Mutating a nanobody against a Marinobacter DUF2384 protein

The target is a DUF2384 domain-containing protein from Marinobacter.

Target sequence: MSNEKPEHSDPGAIQGHIALKGFFGICSEWDCSEEEIRLLLGGVSKRTLDDYLKLPHLMLSPEMLERISYILGIYKSLRAMYPNDERASRRMRLSTSEPPFSGLSAIEFMTSGSIQHLKQTRRYFESKKVSA

Starting nanobody, numbered sequentially along the chain: QVQLQESGGGLVQAGGSLRLSCTASGRTDLLQYMGWFRQAPGKDREFVAAIFWFRGTTDNAGSVKGRFTISRDNAKNTVYLQMNSLKPEDTAVYYCAAAYLRRSTKAEYFDYWGQGTQVTVSS

The two are predicted to dock like this:
Amino acid sequence: MSNEKPEHSDPGAIQGHIALKGFFGICSEWDCSEEEIRLLLGGVSKRTLDDYLKLPHLMLSPEMLERISYILGIYKSLRAMYPNDERASRRMRLSTSEPPFSGLSAIEFMTSGSIQHLKQTRRYFESKKVSA
Amino acid sequence: QVQLQESGGGLVQAGGSLRLSCTASGRTDLLQYMGWFRQAPGKDREFVAAIFWFRGTTDNAGSVKGRFTISRDNAKNTVYLQMNSLKPEDTAVYYCAAAYLRRSTKAEYFDYWGQGTQVTVSS
């Protein structure tokens, strides 16, 4: 299948830009440190993070888009559980005994492992939204 | 790069009002936090108010709470500071500031700054 050469406003670059805008907004709301942000993105360098903040129209890898998708999904579940309440942000830092966190907060769990930890965290909050 | 341009400063009598504007231009769409600091002669630059762009929520310094209101116009990439019940101690240069991340109201956490606009409140 032939690939069309992307233009400056390529839909994939627009998708990446929109994803990053949402991601950085969420990180700001969760009061994430620079190190936490880099870890959520898979351990990217400070230079890569700076590029994401400053450069328009970046094409993100499928893995990066998947990571951000999990973060967006977690945020959506929290907003359903705690609309217009700072409790949602505090919940992300609350030590939680239930699996998969096993004593870690959601932020600690997500920053200590692979993309699977993001997936597991999304699954957890999705289940809590339903049973709440 | 981002450029911030303030307007709306001036001379006003105590008890009066002013509205400051700050327009951001350049690569602005990932900025998340935008607002105002002020610096009176001989004093440190102090936080006044800011708006978290993602949620539209605001942070205000205690000294101006109830008197100053920050708001935004997304279409124009502009924030406004409505300053009511002005007092002589509000006299300062007011600086627009913006950040990619909302981390803190301390000046070192802001990425871009305007040139400043003078507000003078006479008694």

Every structure and binding outcome described here is computationally predicted, not measured.

Round 1 mutates T to S at position 28 in CDR1 and F to K at position 52 in CDR2. Predicted affinity increases, and the variant becomes the parent sequence. The binder's F52 lay against target S28 and E29, whereas K52 forms a salt bridge with D31 in a target loop. Binder R55 also switches its salt bridge from target E29 to D85. Binder position 28 has no steady contact, so a positive charge suited to this acidic patch is the likelier cause, although neither mutation is tested alone.

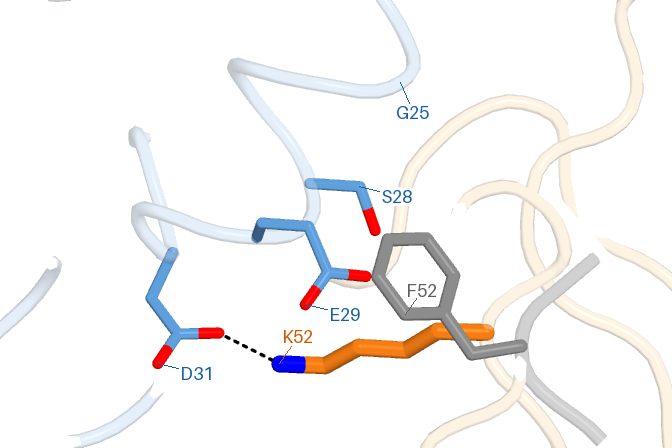
F to K at position 52 near target S28, E29 and D31, with the old side chain gray, the new one orange and target residues blue. Each close-up shows one of several predicted models, with close polar atoms joined by dashes; only those that persist from model to model count as bonds in the text.

Round 2 changes F to Y at position 54 and R to K at position 55, both in CDR2. Predicted affinity decreases, so the parent sequence stays. Binder F54 rested against target G25, I26, E29 and Y75, but in a shifted pose Y54 keeps only G25. The lysine still touches target E29 but loses arginine's salt bridge to D85. The added hydroxyl may fit poorly, and lysine may lack the necessary reach.

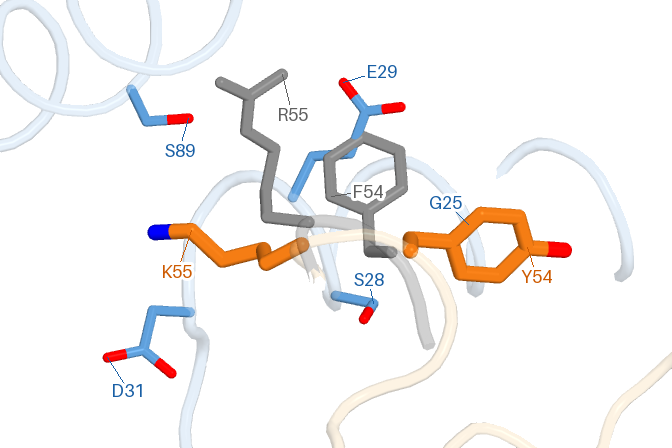
F to Y at position 54 and R to K at 55 near target G25 and E29, with the old binder overlaid on the new pose.

Round 3 mutates R to K at position 27 and L to A at position 30, in CDR1. Predicted affinity decreases sharply, and the variant cannot be placed reliably on the target. In the parent sequence, R27 only grazes target K54, while L30 lies against target H17, K21 and L53. Removing leucine's hydrophobic bulk therefore seems the more costly change.

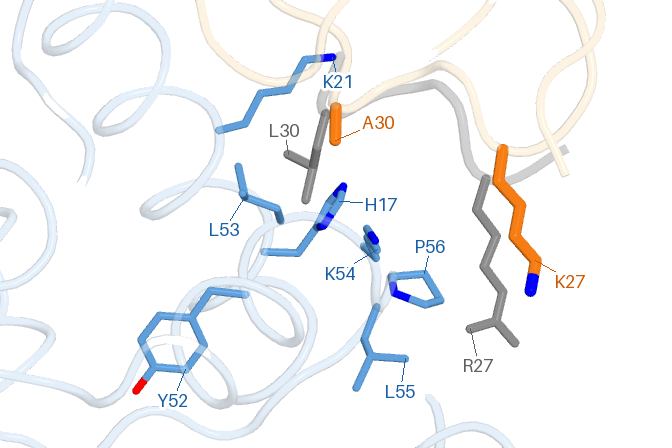
R to K at position 27 and L to A at 30, beside target H17, K21, L53 and K54.

In round 4, L to F at position 30 and K to N at position 52 leave predicted affinity essentially unchanged, and neither is kept. The pose shifts, with the ring retaining leucine's partners and adding target L20 and F24. Asparagine trades the salt bridge with target D31 for a hydrogen bond to target S28. Broader hydrophobic contact may offset the lost charge pair.

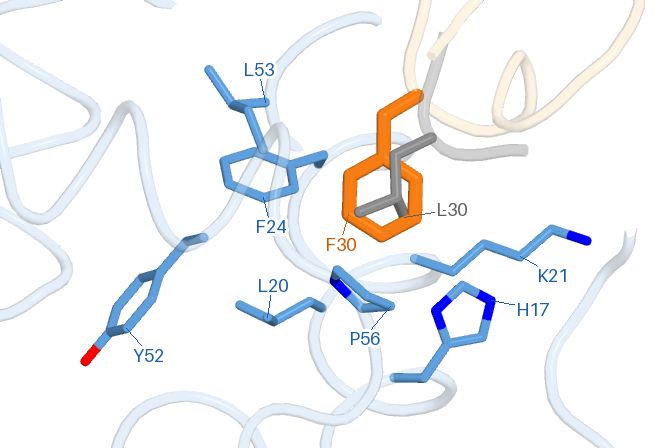
L to F at position 30 among target H17, L20, K21, F24 and L53.

Round 5 pairs K to H at position 52 with Y to F at position 100 in CDR3. A large decrease in predicted affinity follows, with no dependable binding geometry. Histidine, mostly neutral, would be a poor substitute in the salt bridge to target D31. Phenylalanine removes the hydroxyl from a ring that lay against target L53 and K54. Either loss could matter.

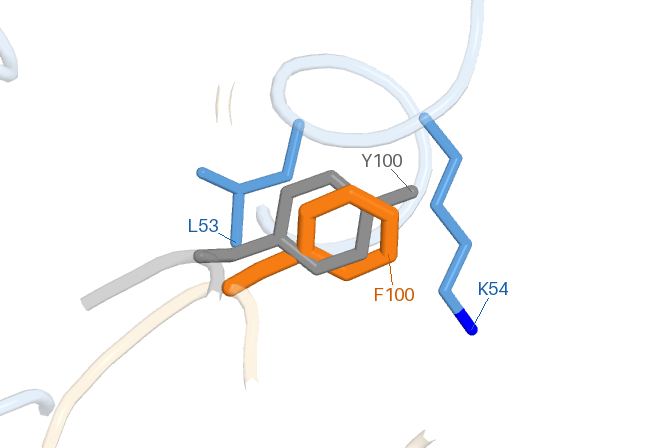
Y to F at position 100 beside target L53 and K54.

Round 6 changes K to Y at position 52 and F to L at position 54. Predicted affinity decreases steeply, and the modelled complex is too uncertain to show new contacts. Tyrosine offers no positive charge to target D31, and leucine may cover target G25, I26 and Y75 less well than a flat ring does.

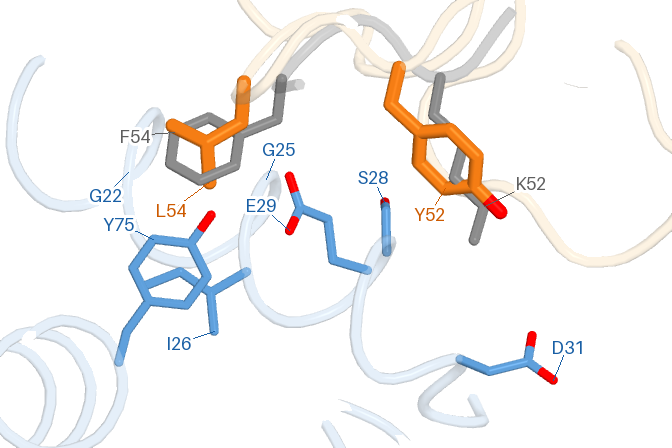
K to Y at position 52 and F to L at 54, near target G25, I26, D31 and Y75.

Round 7 mutates W to L at position 53 and T to S at position 57 in CDR2, with L to I at position 101 and K to R at position 106 in CDR3. Predicted affinity increases greatly, and all four enter the parent sequence. The local contacts do not explain this. Binder positions 53 and 106 have no steady partner, 57 only brushes the target, and I101 meets target I37 and L53 as leucine did. Elsewhere, binder L30 gains target F24 and binder Q32 gains target S28, so the loops may settle more snugly.

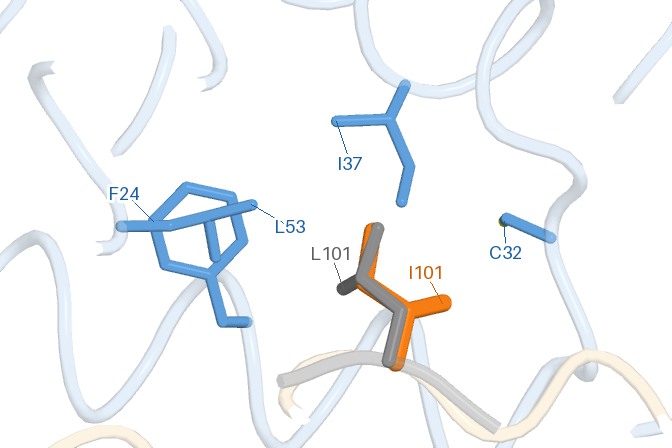
L to I at position 101 near target F24, C32, I37 and L53.

Round 8 makes the mutations K to F at position 52 and S to K at position 57. Predicted affinity decreases markedly. Binder K52 had a salt bridge to target D31 and a hydrogen bond to the backbone of target S28, whereas phenylalanine merely leans on that serine. The new K57 hardly reaches target E29 and D31, suggesting that a positive charge helps only when well placed.

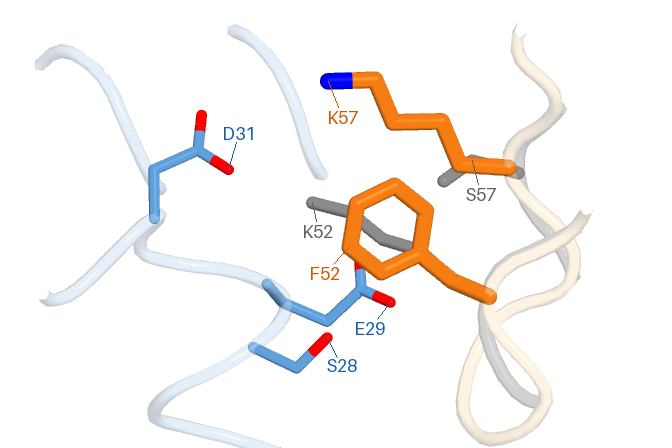
K to F at position 52 and S to K at 57, beside target S28, E29 and D31.

Round 9 combines D to F at position 29, F to Y at position 54, R to Y at position 55 and R to P at position 103. The result is a large decrease in predicted affinity. Binder F29 rests on target H17 and K21, giving up aspartate's hydrogen bond to H17, and binder P103 gains contact with target S28. Binder Y54 moves to target K21, G22 and G25, while Y55 occupies the former F54 site without a salt bridge to target D85. The new contacts apparently do not repay those disrupted.

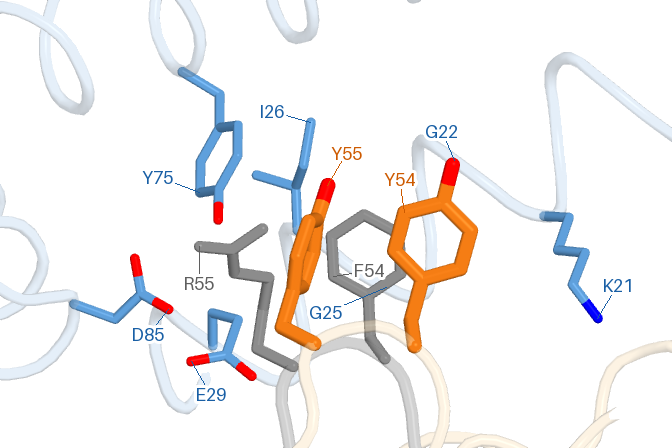
F to Y at position 54 and R to Y at 55, near target K21, G25, Y75 and D85.

With R to N at position 55 and Y to W at position 100, round 10 sharply decreases predicted affinity. Asparagine still touches target E29 but loses arginine's salt bridge to D85 and hydrogen bond to Y75. Tryptophan keeps tyrosine's partners, target L53 and K54. That points toward the shorter, uncharged residue at binder position 55, though the larger ring may also contribute.

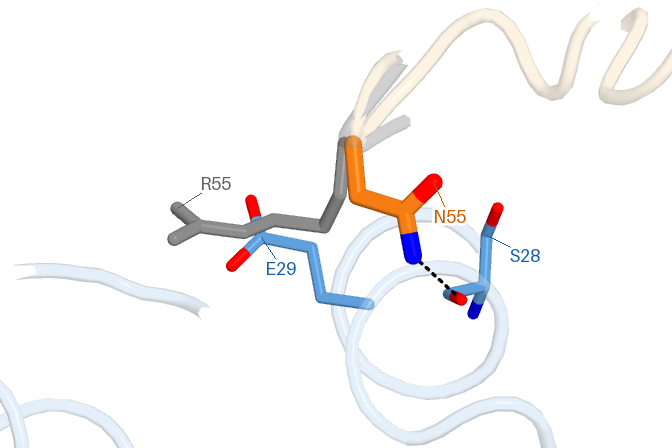
R to N at position 55 near target S28 and E29, with the old binder overlaid on the new pose.

Round 11 changes F to R at position 54 and I to L at position 101. Predicted affinity decreases greatly. Arginine gains a salt bridge to target E29 and a hydrogen bond to Y75 but loses I26, while leucine retains isoleucine's partners. Binder L30 and Q32 both lose target F24. Polar bonds seem not to replace the phenyl ring's fit, although reversing a round 7 mutation may share the blame.

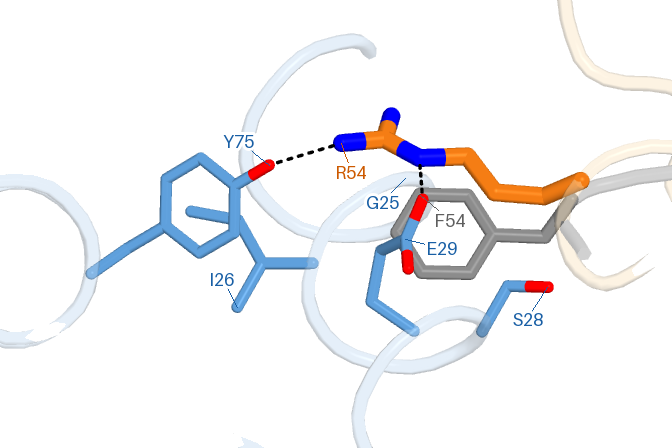
F to R at position 54 near target I26, E29 and Y75, with the old binder overlaid on the new pose.

Round 12 mutates Q to E at position 32 and F to D at position 54. Predicted affinity decreases steeply, and no trustworthy pose emerges. In the parent sequence, Q32 lies along target F24, G25 and S28, with F54 on the same helical stretch. Both mutations add negative charge near target E29, so repulsion plausibly compounds the loss of the ring.

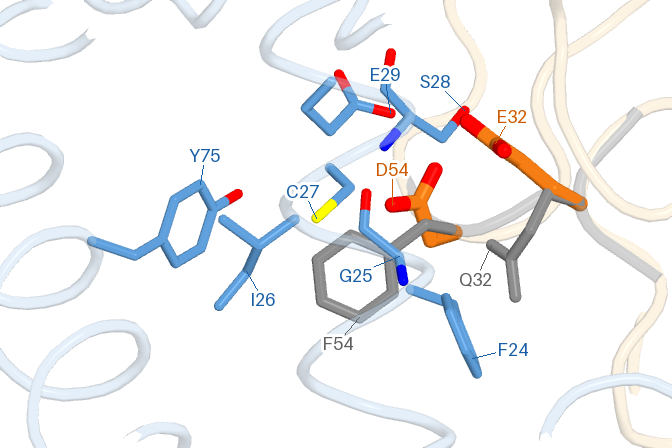
Q to E at position 32 and F to D at 54 near target F24, G25 and E29, with the variant overlaid on the earlier pose.

Round 13 brings K to R at position 52 and F to S at position 54, giving a large decrease in predicted affinity. Arginine preserves the salt bridge to target D31 but not the hydrogen bond to the S28 backbone. Serine only skims the target helix and no longer reaches I26 or Y75. Keeping the charge pair appears insufficient when the surrounding fit is lost.

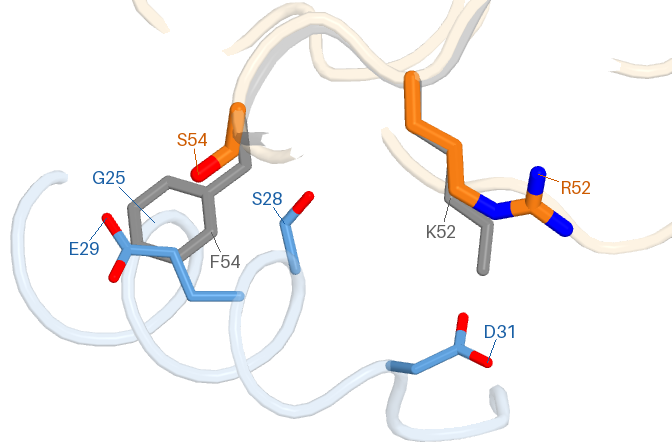
K to R at position 52 and F to S at 54 near target G25, S28 and D31, with the old binder overlaid on the new pose.

Round 14 mutates M to T at position 34 in CDR1 and F to Y at position 110 in CDR3. Predicted affinity increases, and both join the parent sequence. Neither position touches the target steadily before or after, so any effect is presumably indirect. Binder Y33 now meets target S28 and binder I101 reaches target E34, consistent with a small adjustment of the loops.

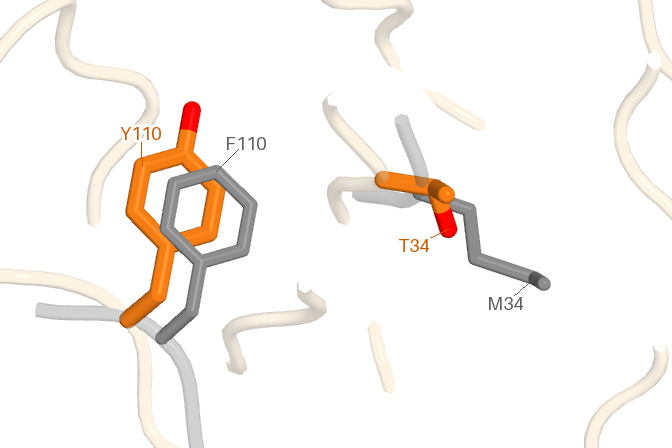
M to T at position 34 and F to Y at 110, with no target residue close enough to draw.

Round 15 changes L to H at position 30, Q to W at position 32, K to N at position 52 and R to F at position 55. Predicted affinity decreases sharply, leaving the binder's placement uncertain. The mutations remove the positive partners of target D31 and D85, make the side chain facing target F24 and L53 more polar, and add bulk near target S28. Their separate costs cannot be told apart.

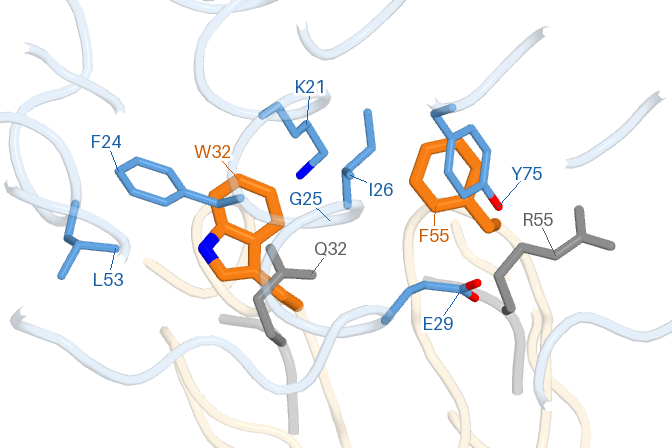
Q to W at position 32 and R to F at 55, near target F24, G25, E29 and Y75.

Round 16 mutates R to S at position 27, D to S at position 29, K to R at position 52 and F to Y at position 54. Predicted affinity decreases by a wide margin. The serines lose the hydrogen bonds to the target's K54 backbone and H17. In a shifted pose, binder R52 scarcely reaches target D31, and binder Y54 lies on target S28 and E29, having left I26 and Y75. A new salt bridge from binder R103 to target D50 seemingly cannot compensate.

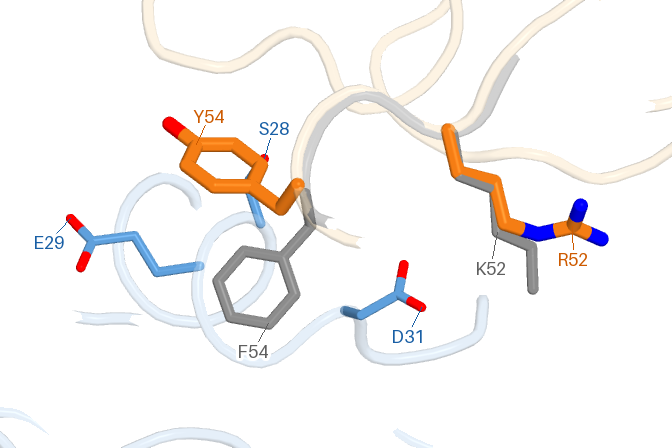
K to R at position 52 and F to Y at 54 near target S28, E29 and D31, with the old binder overlaid on the new pose.

The best design is the round 14 variant, which carries the mutations of rounds 1, 7 and 14. Its predicted affinity is far above that of the starting nanobody, and its interface is modelled with confidence.

Final sequence: QVQLQESGGGLVQAGGSLRLSCTASGRSDLLQYTGWFRQAPGKDREFVAAIKLFRGSTDNAGSVKGRFTISRDNAKNTVYLQMNSLKPEDTAVYYCAAAYIRRSTRAEYYDYWGQGTQVTVSS

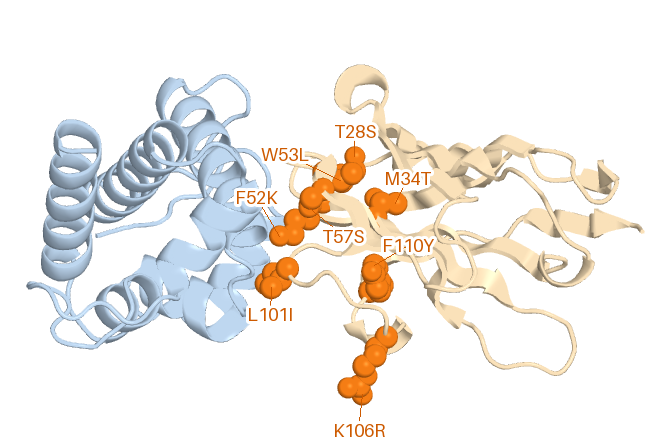
The whole final complex, with the target pale blue, the binder pale orange and side chains that differ from the start as orange spheres.

The predictions favor a binder that covers the target's helical surface from H17 to E29 and brings positive charges to the nearby aspartates. In CDR2, that means lysine at 52 for target D31 and the S28 backbone, phenylalanine at 54 for target G25, I26, E29 and Y75, and arginine at 55 for target D85.

In CDR1, they favor a sizeable hydrophobic residue at 30, leucine or possibly phenylalanine, against target H17, K21, F24 and L53. Binder R27 and D29 add hydrogen bonds, and binder Q32 and Y33 lie against target S28. In CDR3, tyrosine at 100 covers target L53 and K54, while aliphatic I101 meets target E34, I37 and L53.

Because mutations always come in groups here, these preferences are inferences. On that evidence, the predictions argue against replacing binder F54, even with tyrosine, exchanging R55, shrinking L30 or placing acids near target E29. Losing binder K52 is tolerated only as asparagine alongside F30. They favor keeping these contact residues while varying the loop positions around them, including those that do not touch the target.